Student: The target is a cytidine deaminase from Actinomycetes: MDLDQHLVDAAVDQMNRRWPADEYGGAAAVYLEDGQILTSVCLDNLNAGVTLCHETGAICQAYTLNKRVTASVCVGREADSTDIFVLAPCGICQERLALWGPEVQVGVSDPLSPSGWTARTPTGQLAFSKRQLL

The starting nanobody, numbered sequentially, is: QVQLQESGGGLVQAGGSLRLSCAASAAVSSFGAMGWYRQAPGKERAAAAAAIGRDNTYAADSVKGRFTISRDNAKNTVYLQMNSLKPEDTAVYYCAARRPFDLDLDYWGQGTQVTVSS

Predicted structure:
């Protein structure tokens, strides 16, 4: 399954279920190869060394099910905001997603797109750098 | 660029109380975690108390029941209420914060000295 607005909407749904509107919020969603959607939220802490990105839970669920991830998207919002933004995966999560090959689609912010986001894939490499920093 | 400004440190007698404040230049609701570290002379910096989201708090065992952390989103301020202070609570106290969306950005205050005399 290719990354689409339906997957973005699933991540937004998970975010809104987990956090009240007067807090920050964030969530991730992934497509499995069979079209199934898994969602997750971060594990946050003051100590960065023990945090987990929003994608990690869904990645672990997919691996536990022995099912391939074909697309991943992470979304966020600020407290008391209706503005939803797409967050590129960090370098760690890019390498985790590369477990299922270089063609896995990931969502990145794109202010010039009508939706505000676009899908990217790496070319020819299993290891990624964080693309949003470039 | 987020700035954190501590206040409320000073000298206090054992058994006394202090309230530390940390004013943030950005909305405190935009941080997933805020809290206080302390560094006693000759010791490594260690977490004293933290607020993680709205409902979760942490306090180190050495201060549990004596120190209380709270957030005031309207004032963009995090507080550390320190009661029943002991000489071993003497340290520089640092406010710290993390944004949930900025994996490489930890924000720190300059530190405020707390000295507990016997």
């Amino acid at each position: 399954m290719d990354l689409d607005q339906h997957l973005v909407d699933a991540a937004v749904d998970q975010m809104n279920r987990r956090w009240p509107a007067d807090e920050y919020g964030g969530a991730a969603a992934v497509y499995l190869e069979d079209g199934q959607i898994l969602t997750s939220v971060c594990l946050d802490n003051l100590n960065a060394g023990v945090t987990l990105c929003h994608e990690t839970g869904a990645i672990c669920q997919a691996y536990t099910l022995n099912k391939r991830v074909t697309a991943s998207v992470c979304v966020g919002r600020e407290a008391d905001s209706t503005d939803i933004f797409v967050l590129a995966p960090c370098g760690i999560c890019q390498e985790r997603l590369a477990l299922w090959g270089p063609e896995v689609q990931v969502g990145v912010s794109d202010p010039l797109s009508p939706s505000g986001w676009t899908a990217r894939t790496p070319t020819g490499q299993l290891a990624f750098s964080k693309r949003q920093l470039l | 660029q987020v700035q954190l400004q501590e206040s409320g440190g000073g000298l206090v007698q054992a058994g006394g109380s202090l309230r530390l404040s940390c004013a943030a230049s950005a909305a405190v609701s935009s941080f997933g975690a805020m809290g206080w570290y302390r560094q006693a002379p000759g010791k490594e910096r260690a977490a004293a108390a933290a607020a993680i989201g709205r409902d979760n708090t942490y306090a180190a065992d050495s201060v549990k029941g004596r120190f209380t952390i709270s957030r005031d989103n309207a004032k963009n301020t995090v507080y550390l209420q320190m009661n029943s202070l002991k000489p071993e609570d003497t340290a520089v106290y640092y406010c710290a914060a993390r944004r949930p969306f900025d994996l490489d950005l930890d924000y720190w205050g300059q530190g405020t000295q707390v000295t507990v005399s016997s």

Tutor: Every structure and binding effect here comes from computation, with nothing measured experimentally.

Student: What does the nanobody mutation D104E do in the first trial?

Tutor: Predicted affinity is essentially unchanged. Neither Asp104 nor the longer Glu keeps a lasting contact with the target from this CDR3 position. The starting design remains the template, the best so far, on which each trial builds.

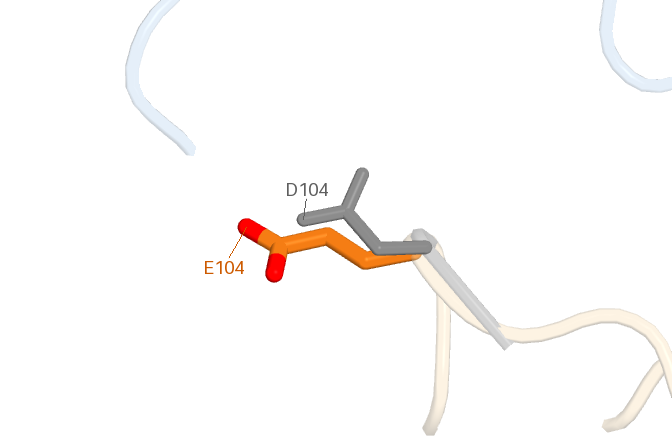
Position 104 is shown for D104E, old side chain gray and new orange, with no target residue (blue in other close-ups) near enough to draw. In every panel, a dashed line is a polar contact in that particular model; the discussion ignores those that don't recur across predictions.

Student: What about G35A?

Tutor: It is predicted to bind worse. Gly35 in CDR1 only grazes the target's Leu46, and with Ala the complex cannot be modelled reliably. There may be no room for even a methyl group.

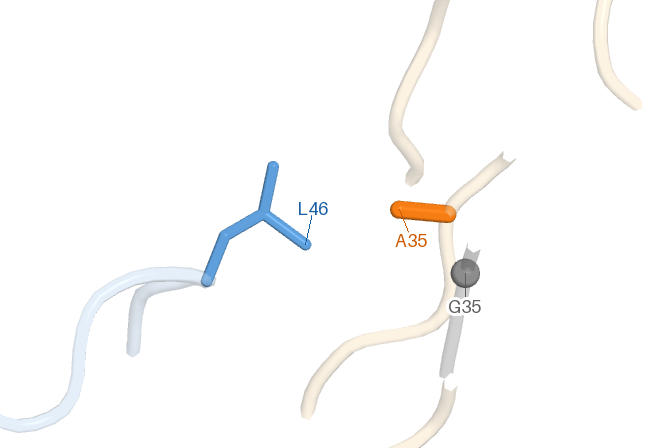
G35A is shown with the target's Leu46.

Student: And S29F?

Tutor: The modelled interaction gets weaker. Ser29 in CDR1 lightly brushes the target's Asp22, Tyr24 and Ala79. Phe yields no dependable binding arrangement, perhaps because this partly polar edge suits a small residue.

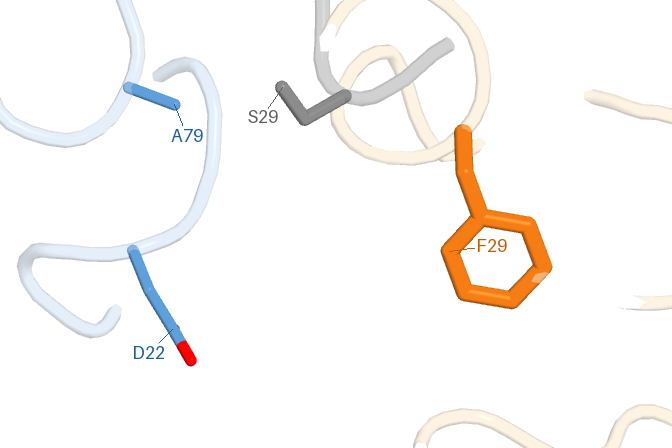
S29F is shown with the target's Asp22 and Ala79.

Student: How does G35D+A50P fare?

Tutor: The pair is predicted to destabilize the complex. Gly35 borders the target's Leu46 and CDR2's Ala50 rests against it, while the variant's placement is uncertain. Asp could crowd the site, as Ala may have, and Pro could distort the backbone, but their effects cannot be separated.

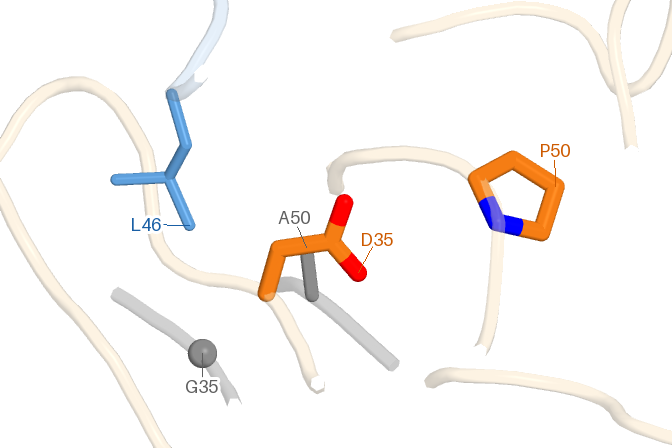
G35D+A50P is shown with the target's Leu46.

Student: What happens with S30D+A96L?

Tutor: Predicted affinity is lower, with no trustworthy geometry. Ser30 in CDR1 lies just beside the target's Glu78, and Ala96 in CDR3 just beside its Leu46. Repulsion between acids or crowding by the new Leu could be responsible.

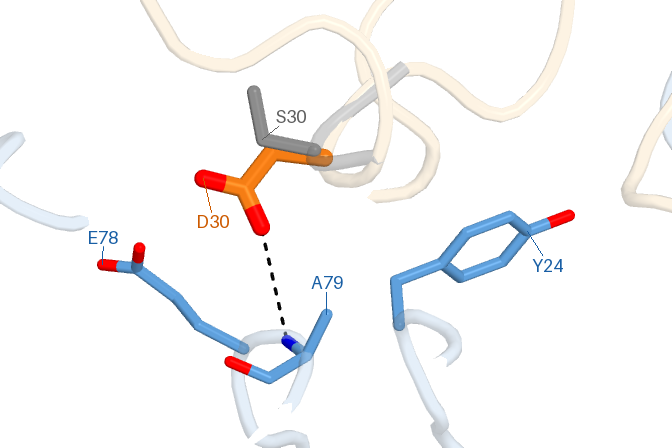
S30D is shown with the target's Tyr24, Glu78 and Ala79.

Student: And V28G+D102E?

Tutor: This is expected to be a much stronger binder, and it becomes the template. Val28 in CDR1 had no stable contact, and Gly just reaches the target's Glu78. Position 102 in CDR3 stays out of steady contact with either acid. The gain appears at the nanobody's Ser30, which now lies against the target's Tyr24 and hydrogen-bonds to Glu78, although Ala33 and Arg98 lose packing against the target's Leu46. Glycine's flexibility might let CDR1 settle, but neither mutation is tested alone.

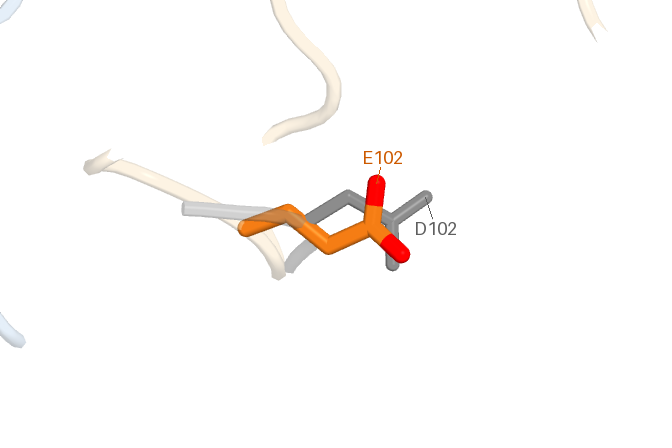
D102E is shown with no target residue close enough to draw.

Student: What does R54N+D106I do?

Tutor: The modelled interaction is about as strong as before. Arg54 in CDR2 has a salt bridge to the target's Asp22 and a backbone hydrogen bond with Glu23. Asn gives up the bridge but hydrogen-bonds to and rests on Glu23. Position 106 in CDR3 remains marginal. Around the target's Leu46, the nanobody gains some contacts and loses others, so the changes may cancel. The template is unchanged.

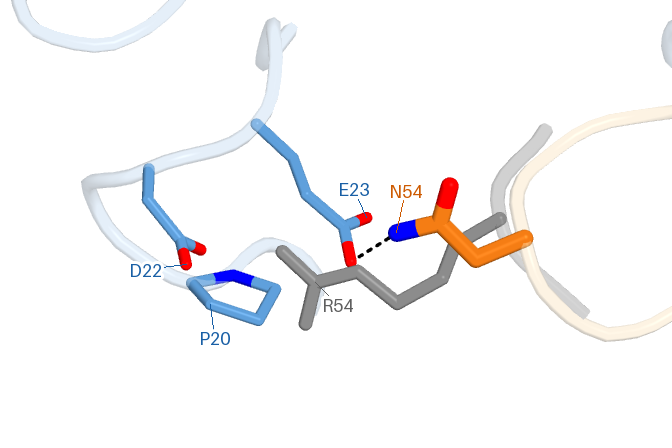
R54N is shown with the target's Pro20, Asp22 and Glu23.

Student: What about A33L?

Tutor: It is predicted to stabilize the complex greatly. Ala33 in CDR1 only skims the target's Asp44, Asn45 and Leu46, whereas Leu reaches far enough to pack against Leu46, probably shielding that hydrophobic loop residue from water. The nanobody's framework Ala47 also meets Leu46 as Tyr37 and Ala50 let go, and its Phe101 and Leu103 gain contacts with the target's Gly25 and Asp44, respectively. Leu33 joins Gly28 and Glu102 in the template.

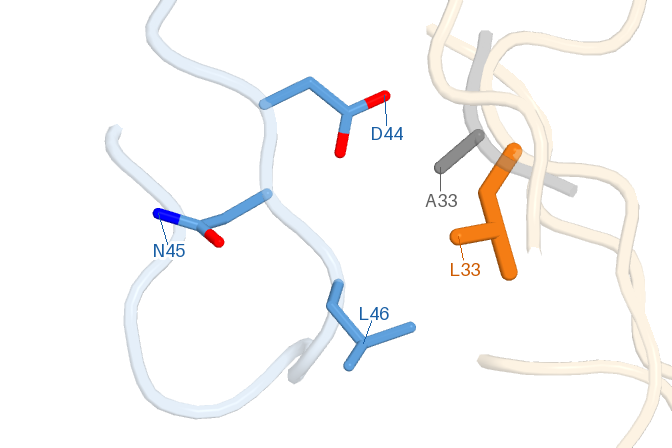
A33L is shown with the target's Asp44, Asn45 and Leu46.

Student: How does S29F fare on this template?

Tutor: It is predicted to bind much worse. Ser29 hardly meets the target's Glu78, while Phe reaches Leu133 near the target's C-terminus. Meanwhile the nanobody's Phe101 trades the target's Gly76 and Arg77 for Tyr24, Gly26 and His54, and Arg98 leaves the target's Ala48. The new hydrophobic contact seems to come at the cost of CDR3's fit.

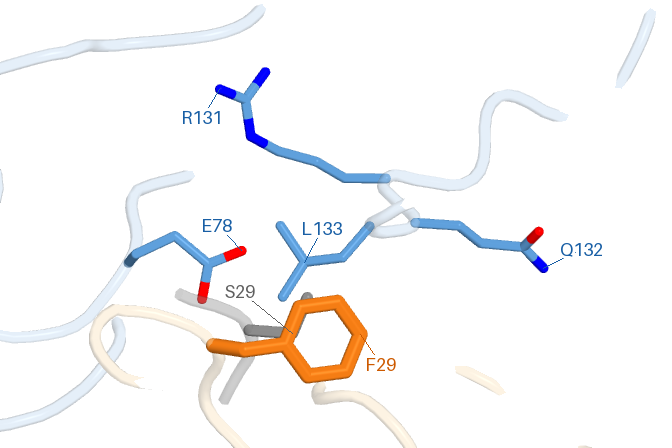
S29F is shown with the target's Glu78, Arg131, Gln132 and Leu133.

Student: And P100R+L103I?

Tutor: Predicted affinity is far lower. In CDR3, Pro100 rests on the target's Tyr24, and Leu103 on Cys42, Asp44 and Thr51. Arg adds salt bridges to the target's Glu23 and Asp44, while Ile keeps Thr51 but moves toward Leu52, Cys53 and Ile92. The nanobody shifts, and its Ser30 loses hydrogen bonds to the target's Glu78 and Ala79. New salt bridges apparently cannot make up for that rearrangement.

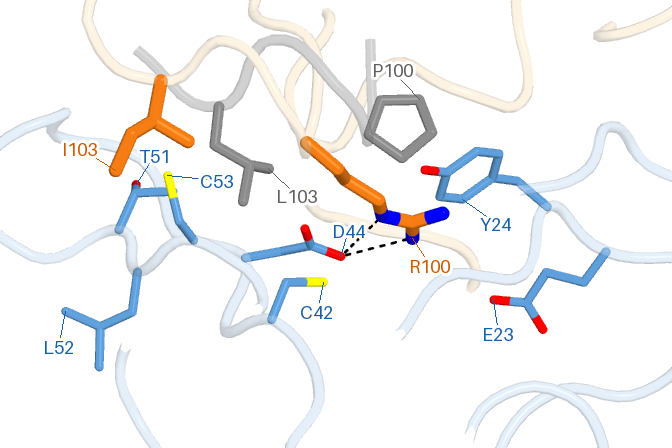
P100R+L103I is shown with target residues including Glu23, Tyr24, Asp44 and Thr51.

Student: What comes of R98F+R99N?

Tutor: The modelled interaction gets far weaker, and the docking is unreliable. In CDR3, Arg98 forms a salt bridge with the target's Asp44, hydrogen-bonds to the backbone of Asn45 and Leu46, and leans on Ala48. Arg99 pairs with the target's Glu78. Both replacements remove a positive charge facing an acid, a likely cause.

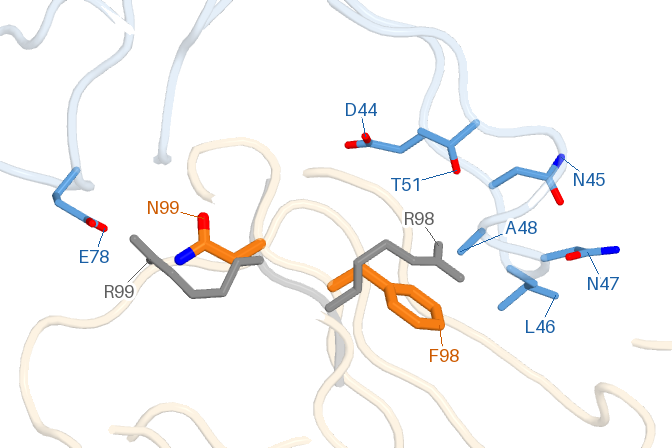
R98F+R99N is shown with target residues including Asp44, Asn45, Leu46 and Glu78.

Student: And R98K?

Tutor: It is expected to be a much weaker binder, with no convincing bound arrangement. Lys keeps the charge, so charge alone seems insufficient. Arginine's broad guanidinium group can probably engage the target's Asp44 and the neighboring backbone together, as neither Lys nor Phe can.

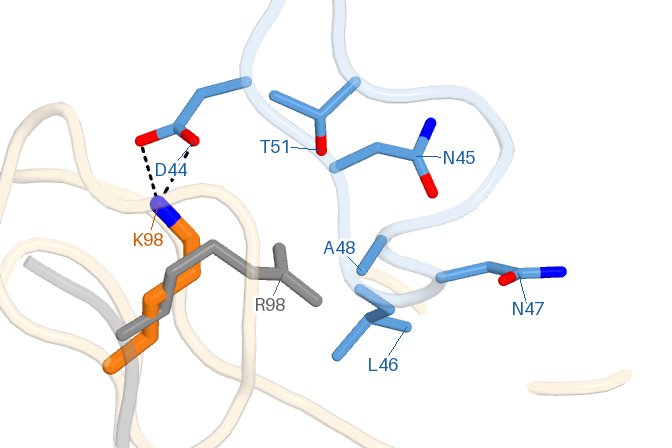
R98K is shown with the target's Asp44 through Ala48 and Thr51.

Student: What does G32M+I52F do?

Tutor: It is predicted to destabilize the complex severely. In CDR1, Met presses on the target's Tyr24 and Asp44, which Gly32 only brushed. In CDR2, Phe keeps Ile52's contacts with the target's Asn45 and Leu46 but loses Asp44. The nanobody's Arg98 also loses its salt bridge to Asp44, and Arg54 comes near the target's like-charged Arg18. Added bulk at either position may disrupt these polar pairings.

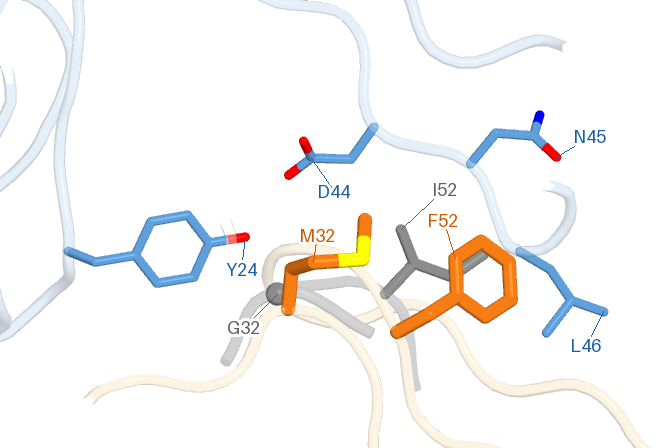
G32M+I52F is shown with the target's Tyr24, Asp44, Asn45 and Leu46.

Student: How about Y58N+E102N?

Tutor: Predicted affinity is much lower, and the complex is poorly defined. Tyr58 in CDR2 lies against the target's Leu46, whereas Glu102 has no persistent partner. Swapping the ring for a small polar group plausibly uncovers Leu46, though the mutation at 102 may contribute.

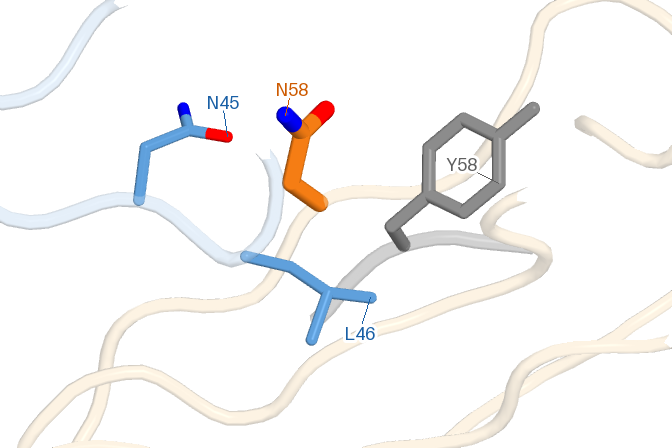
Y58N is shown with the target's Asn45 and Leu46.

Student: And S29N+I52H?

Tutor: The pair is predicted to bind far worse, with no reliable placement. Ser29 has only a glancing contact with the target's Glu78, but Ile52 fits along its Asp44, Asn45 and Leu46. His, like Phe, may be the wrong shape there, although Asn29 could also be to blame.

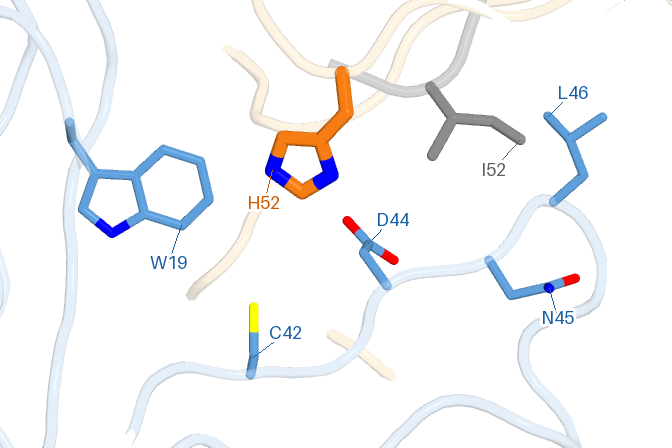
I52H is shown with the target's Trp19, Cys42, Asp44, Asn45 and Leu46.

Student: What happens with R54L+F101H?

Tutor: The modelled interaction gets much weaker, leaving the geometry unresolved. Arg54 pairs with the target's Asp22 and Glu23, which Leu cannot do. Phe101 nestles among the target's strand residues Gly25, Gly76, Arg77, Phe85 and Leu87, a largely nonpolar site that may suit His poorly. The earlier variant with Asn54 held level, which casts suspicion on His101, but Leu also lacks Asn's hydrogen bonding.

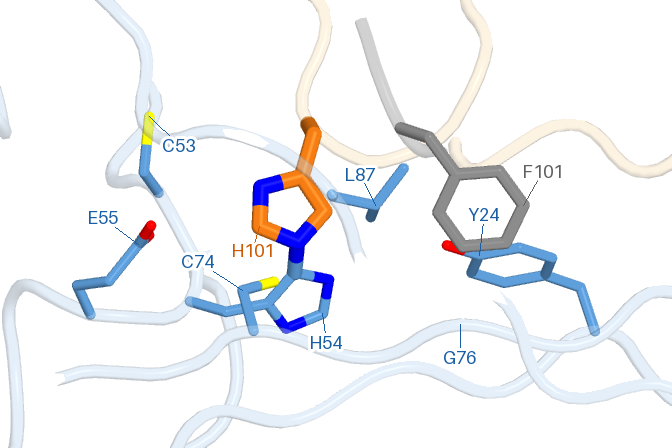
F101H is shown with target residues including Tyr24, His54, Gly76 and Leu87.

Student: And P100I?

Tutor: It is expected to be a weaker binder. Ile rests on the target's Tyr24 just as Pro100 does, but the nanobody's neighboring Phe101 loses contact with the target's Gly25. Proline's rigid ring may hold CDR3 in shape, which would also fit the shift in the Arg100 variant.

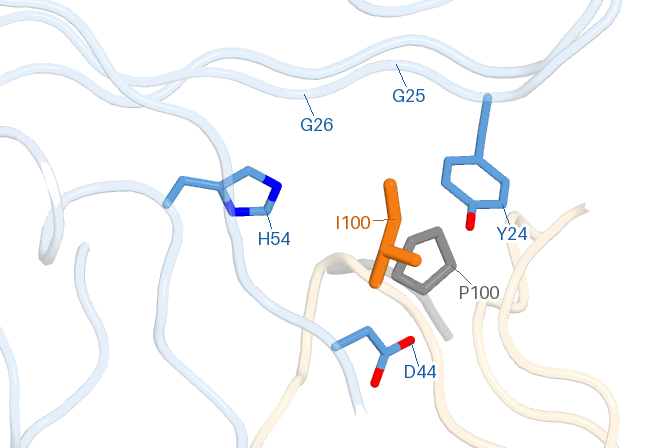
P100I is shown with the target's Tyr24, Gly25, Gly26, Asp44 and His54.

Student: Which design is best overall?

Tutor: The template carrying V28G+A33L+D102E is predicted to bind far better than the start, with a confidently modelled interface: QVQLQESGGGLVQAGGSLRLSCAASAAGSSFGLMGWYRQAPGKERAAAAAAIGRDNTYAADSVKGRFTISRDNAKNTVYLQMNSLKPEDTAVYYCAARRPFELDLDYWGQGTQVTVSS

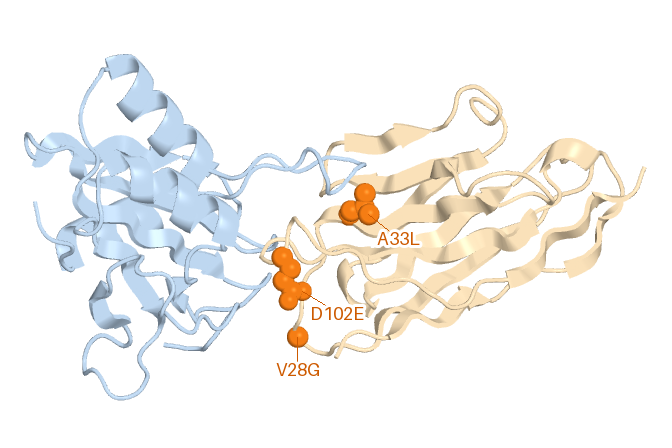
The final complex is shown with the target pale blue, the nanobody pale orange and the mutated side chains as orange spheres.

Student: What does this target want from a binder?

Tutor: The predictions favor hydrophobic cover for its Leu46, supplied by the nanobody's Leu33, Ala47, Ile52 and Tyr58, with Leu33 the clearest single gain. They favor Arg98 specifically for the target's Asp44 and adjoining backbone, and a small hydrogen-bonding Ser30 and positive Arg99 by its Glu78. The nanobody's Arg54 complements the target's Asp22 and Glu23, though polar Asn may serve. In CDR3, they favor rigid Pro100 on the target's Tyr24, nonpolar aromatic Phe101 against its strands, and Leu103 by its Cys42 and Thr51. Gly28 and Glu102 are supported only as a pair.

They disfavor Phe at nanobody position 29, enlarging Gly35, and replacing Arg98 or Pro100. Paired mutations also caution against bulk at 32 and rings at 52. Above all, they disfavor new contacts that displace the existing fit.